Side-chain swaps in a minibinder against an ArsR-type protein

An isoleucine ringed by charged side chains stands out on a helical stretch near the C-terminus of the target, an HTH arsR-type domain-containing protein from Sporocytophaga myxococcoides.

Target sequence: MAITKRNEFQAHQVKISVLAKALAHPARVAIMELLAAKGPCLCGSIVNELPLSQSTISQHLKDLKEAGLIKGAIDGPRVYYSLDEEQFRLSKIFMDRFYNESFRAIENTKKVLQN

The starting binder, 71 residues long: SIMTYEEQLEVAIEAADRLIARIGRNQARLAESSDAEERRRLRAQIASDIEQAGLLYDKIAELQRLIREQQ

Predicted structure:
């Protein structure tokens, strides 16, 4: 099954889309903020901090991990979740580039139309 | 020889673009590599370039604010 023409988006467009989809739930944003503030956490610690069931938080953690925004570290029988700092920094770089290039294009269009 | 904020902004953007391009190339090389030493070297280079690009975009944001304040 081939979807070749629809899958020819540029890599940066795909990366921004994956990031946006991962953050398109307030619970996932709250989890990210919690991990940024507290560092590595067990799932149970996250459940204690948020008004969501353990099963809901477990699914959100899975979704964030599959998007590459968090990682799990195994310590004996425990798994500690934390931000993937490298991927978090990279996602900011791609967003900054997207906004900067978009605003520069907007300003260039204004200059062309004014002449 | 004092550059305007607009000129500093263009230089910073060009430098950040070069780092982003290098990150992409090294990520592609990393995806194809099975040599542990090469993979370790590529990860270190990518991490350094990500940090440098982040600092450049912090500077870019400050320059954009300064340019706006001149208006």

All structures here are modeled, and every verdict on binding is a prediction drawn from them, with nothing measured. Each variant is made from the best design so far, the incumbent, and compared with it. Swaps are always in the binder. The starting design has no reliable placement on the target.

I50T, in helix 2, lowers predicted affinity. Threonine keeps isoleucine's branching but is smaller, more polar and less suited to a helix. Neither version docks convincingly, so no particular contact can be blamed.

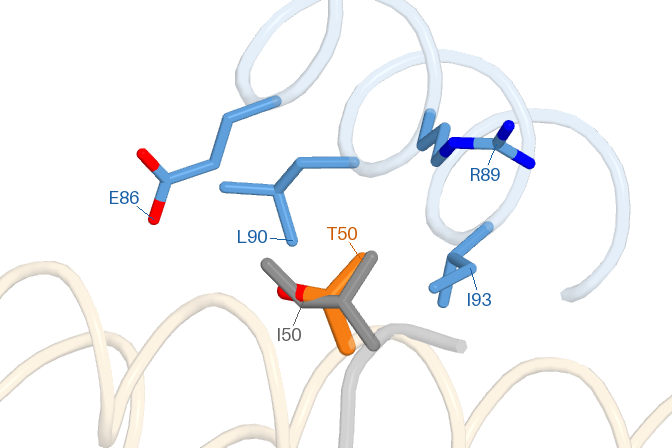
I50T is shown with target E86, R89, L90 and I93, with the old side chain gray, the new one orange and target residues blue. Dashes in these pictures mark polar contacts in a single prediction; only those that persist from model to model count as bonds in the text.

E10D, in helix 1, leaves computed binding about the same and is not kept. The negative charge stays on a side chain one carbon shorter, and the binder's position remains uncertain.

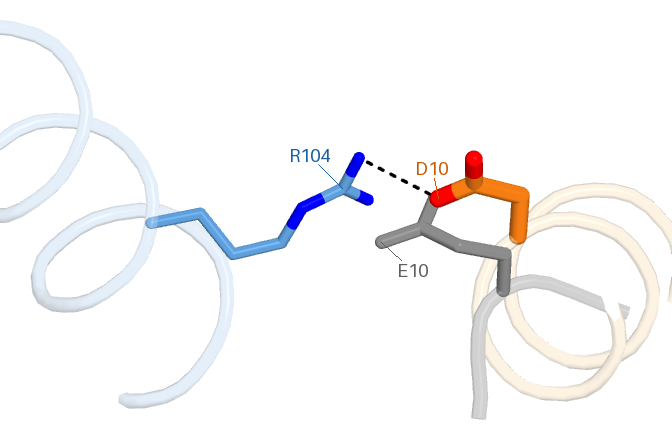
E10D is shown with target R104.

I20Q, also in helix 1, is disfavored by the calculation. An amide replaces a branched hydrocarbon, so the position may need nonpolar surface, although there are no dependable contacts to confirm it.

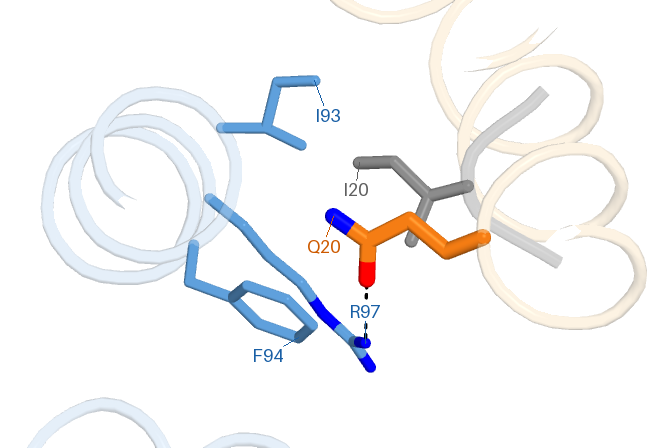
I20Q is shown with target I93, F94 and R97.

With A53V in helix 2, computed binding goes down. Valine is bulkier than alanine and a poorer helix former. Either could matter, and the unsettled model cannot distinguish them.

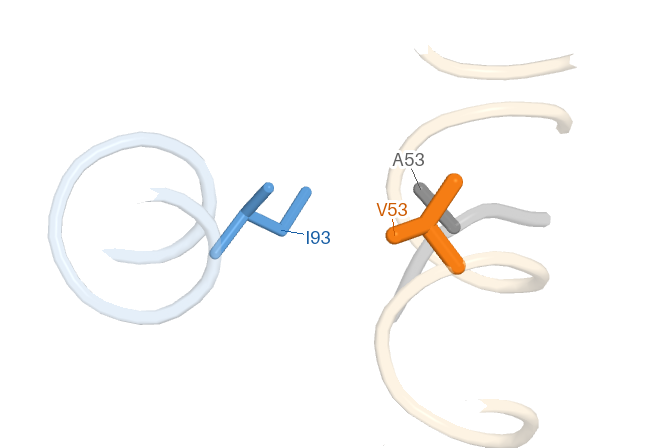
A53V is shown with target I93.

Combining I13L in helix 1 with I46N and I50K in helix 2 gives a predicted loss. One isoleucine changes shape while two become polar or charged. Removing hydrophobic surface from helix 2 is a plausible cost, but the swaps are not separated and the docking is still unclear.

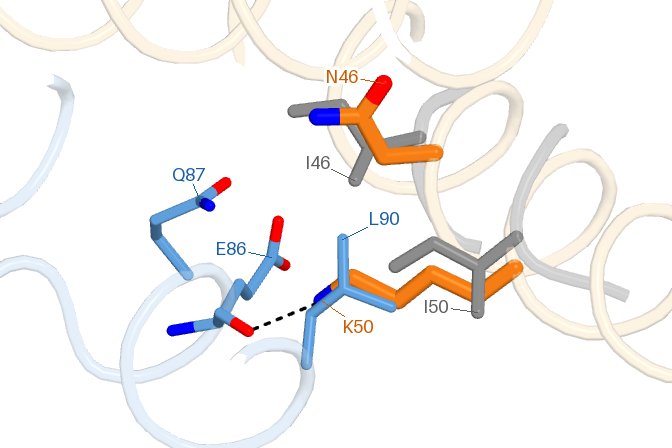
I50K and I46N are shown with target E86, Q87 and L90, the old binder laid onto the new pose.

The variant carrying I20V, I50Y and Y57R is predicted to bind more weakly. It trims a side chain in helix 1, while helix 2 gains an aromatic ring at one position and trades one for a positive charge at another. No trustworthy interface emerges to explain the result.

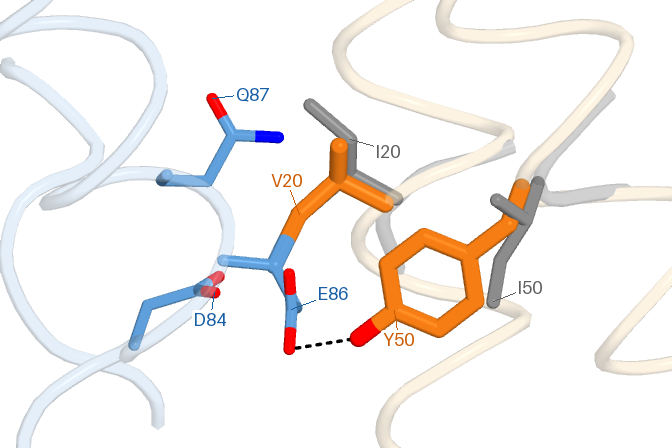
I50Y and I20V are shown with target D84, E86 and Q87, the old binder laid onto the new pose.

Predicted affinity falls with I23F in helix 1. Both residues are hydrophobic, which points to the size or flat shape of the ring as the difficulty, though its surroundings are unresolved.

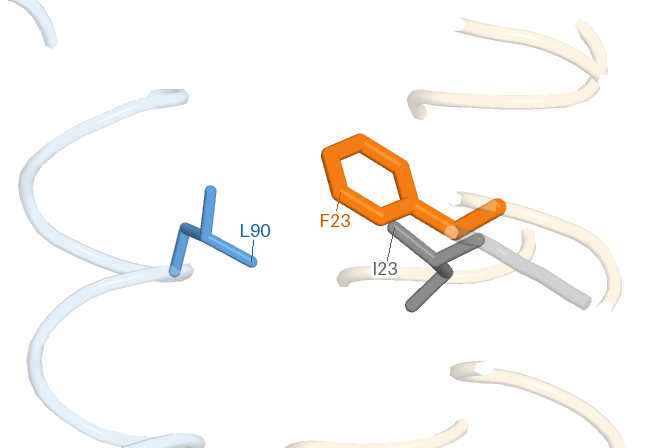
I23F is shown with target L90.

I60L, in helix 2, brings a predicted loss. Only the branch point of the side chain moves. Shape may matter here, but the model offers no firm contacts to show how.

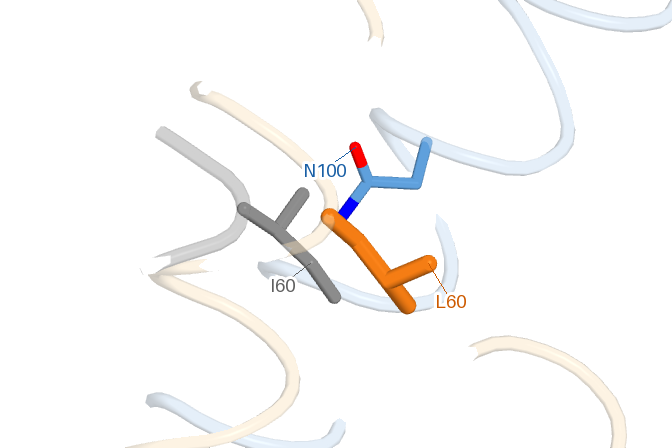
I60L is shown with target N100.

The calculation disfavors G54Y in helix 2. Replacing glycine usually steadies a helix, yet any such benefit from this large aromatic residue is not enough, and the binder still finds no definite position.

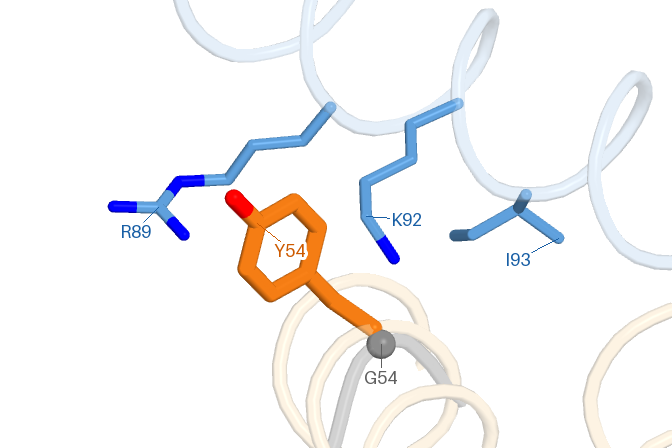
G54Y is shown with target R89, K92 and I93.

With Y57R alone, computed binding goes down. A flexible cation may be a poor substitute for the ring against a target rich in arginine and lysine, but that is conjecture without a settled interface. The starting design remains the incumbent.

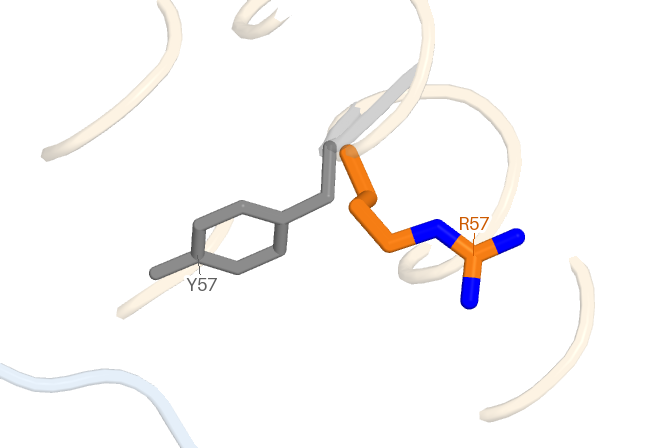
Y57R is shown with the old binder laid onto the new pose and no target residue close enough to draw.

G54E raises predicted affinity and becomes the incumbent. The binder now has a credible placement, in which E54 forms a salt bridge with target R89 and rests against target I93. Glutamate suits this border between charged and nonpolar surface, since its methylenes can cover the isoleucine while its carboxylate reaches the arginine. Tyrosine was disfavored at the same position, so the charge pairing probably matters more than simply replacing glycine.

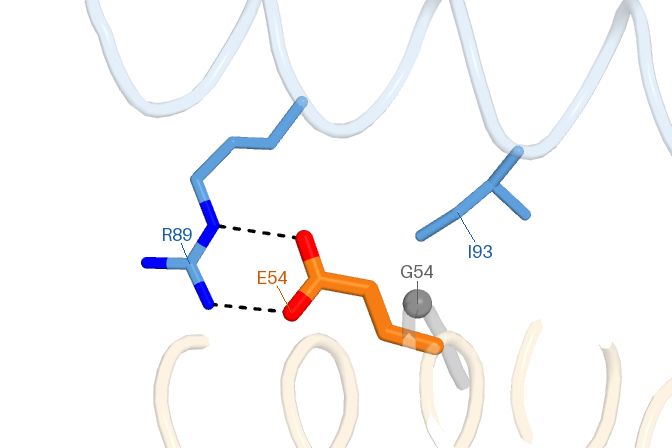
G54E is shown with target R89 and I93.

Together, I13V, E54M and Q64F produce a predicted loss. In the incumbent, binder I13 lies against target R104, E54 pairs with target R89, and Q64 in helix 2 only grazes target N100 and R104. After the swaps, the placement is uncertain again. Methionine cannot keep the salt bridge, which is a likely cause, although the other two swaps may contribute.

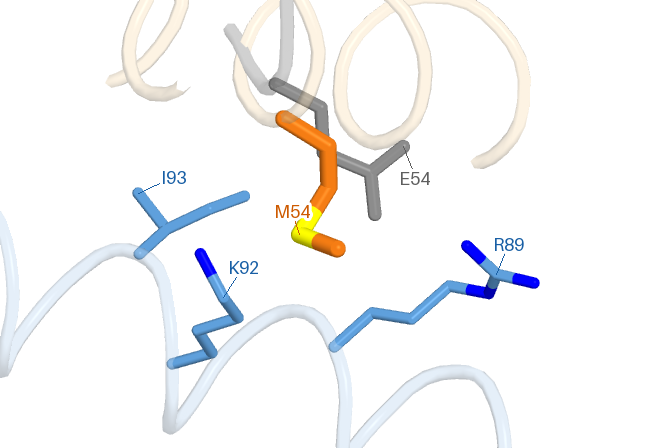
E54M is shown with target R89, K92 and I93.

With Y57S, I60L and Q64V, predicted affinity falls sharply. Beforehand, binder Y57 spreads across target I93, D96 and R97, I60 leans on target N100, and Q64 makes only glancing contact. Afterward there is no well-defined docking. Serine is too small to cover the same surface as tyrosine, but I60L was also disfavored alone, so the cost cannot be assigned to one swap.

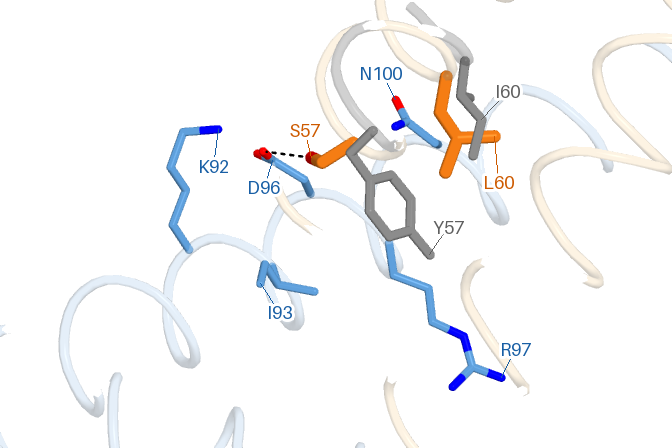
Y57S and I60L are shown with target K92, I93, D96, R97 and N100.

I13S gives a large predicted gain and joins G54E in the incumbent. Isoleucine simply rested against target R104, whereas serine keeps that contact and adds a hydrogen bond to target N100. Elsewhere, binder L9 now meets target R104, I20 meets target R97, and Q64 hydrogen-bonds to target N100. A small hydroxyl side chain appears to suit this polar patch, and shedding bulk may let both binder helices settle closer.

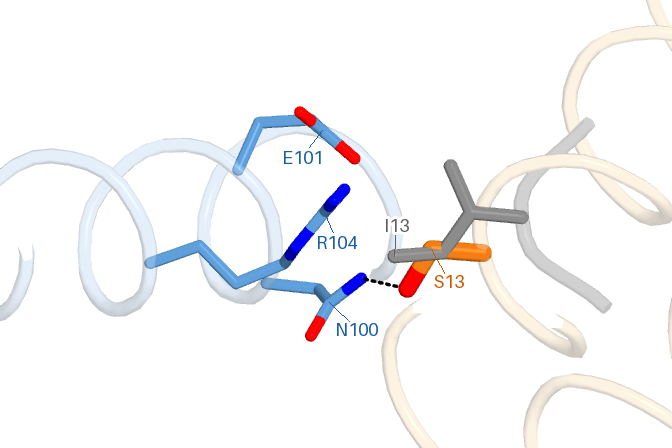
I13S is shown with target N100, E101 and R104.

The Y57Q variant is predicted to bind far more weakly and is set aside. Glutamine keeps tyrosine's contacts with target D96 and R97 and hydrogen-bonds to target N100, including through backbone, but it no longer touches target I93. Binder S13 exchanges its bond to target N100 and its packing against R104 for a hydrogen bond to R104, while binder Q64 gains a bond to the backbone of target N100. A close approach of like charges, binder D17 and target E101, also disappears. The new bonds and eased repulsion seem not to repay the lost ring packing and the rearrangement around S13.

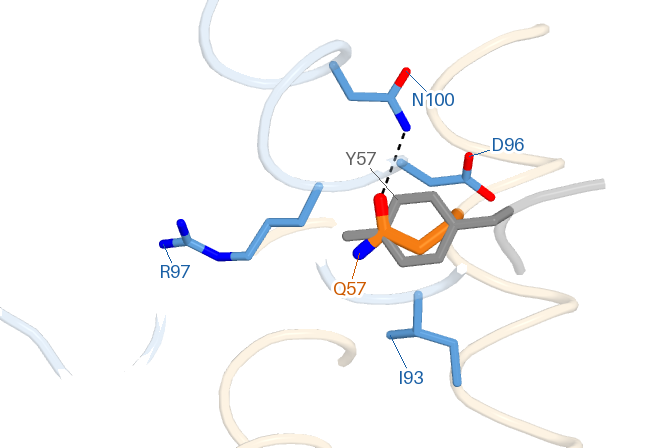
Y57Q is shown with target I93, D96, R97 and N100.

When L9A, Y57Q and Q64I are made together, computed binding goes up, and this variant becomes the incumbent. Binder A9 only brushes target R104, where leucine made fuller contact. Q57 makes the same contacts as it did in the single swap. I64 gives up glutamine's hydrogen bond to target N100 and nestles against target N100, F103 and R104. Binder E6 gains a salt bridge with target K111, and S13 trades its N100 bond and R104 packing for hydrogen bonds to target E101 and R104. Binder D17 is again clear of target E101.

Since Y57Q alone is a large predicted loss, the reversal depends on L9A, Q64I or both. New hydrophobic contact with target F103 is an attractive explanation, and the smaller A9 may help helix 1 approach target K111. Neither swap is tested alone, and it is unknown whether Q57 outperforms tyrosine in this setting.

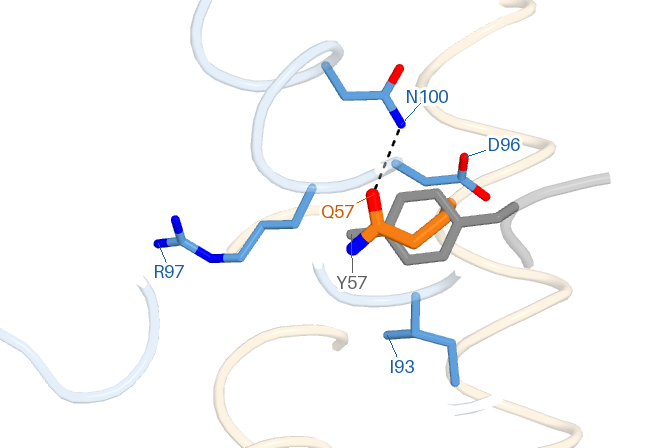
Y57Q, one swap of this combination, is shown with target I93, D96, R97 and N100.

The best design overall carries L9A, I13S, G54E, Y57Q and Q64I. It is predicted to bind far more tightly than the start, and its interface is modeled with confidence.

Final sequence: SIMTYEEQAEVASEAADRLIARIGRNQARLAESSDAEERRRLRAQIASDIEQAELLQDKIAELIRLIREQQ

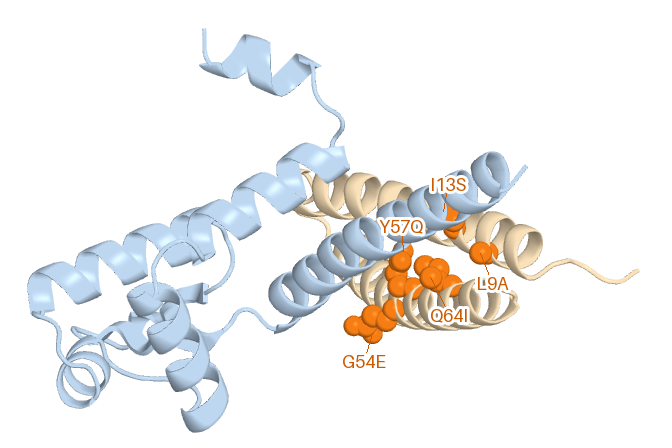
The whole final complex is shown with the target pale blue, the binder pale orange and the side chains that differ from the start as orange spheres.

The predictions favor a binder that covers the target's nonpolar strip with aliphatic side chains. In the final model, binder I20 sits against target I93 and F94, I23 against L90, A53 against I93, and I50 against E86, R89, L90 and I93. Farther along, binder I60 meets target N100, and I64 reaches target F103. In hindsight, this packing may explain the predicted losses from polar residues at binder positions 20 and 50, extra bulk at 23 and 53, and altered branching at 60.

Around that strip, the calculation favors glutamate at binder position 54, facing target R89, and a small hydrogen-bonding residue at 13, facing target N100, E101 and R104. These are the two predicted gains isolated by single swaps. Binder E6, D17 and R68 form salt bridges with target K111, R97 and E107, respectively, though none of them was varied. Binder D58 remains close to target D96, a possible repulsion that is also untested.

The predictions argue against aromatic bulk at binder position 54, and against removing the ring at 57 without compensating swaps nearby. They favor polar contacts that come with good packing, since extra hydrogen bonds alone do not ensure a predicted gain.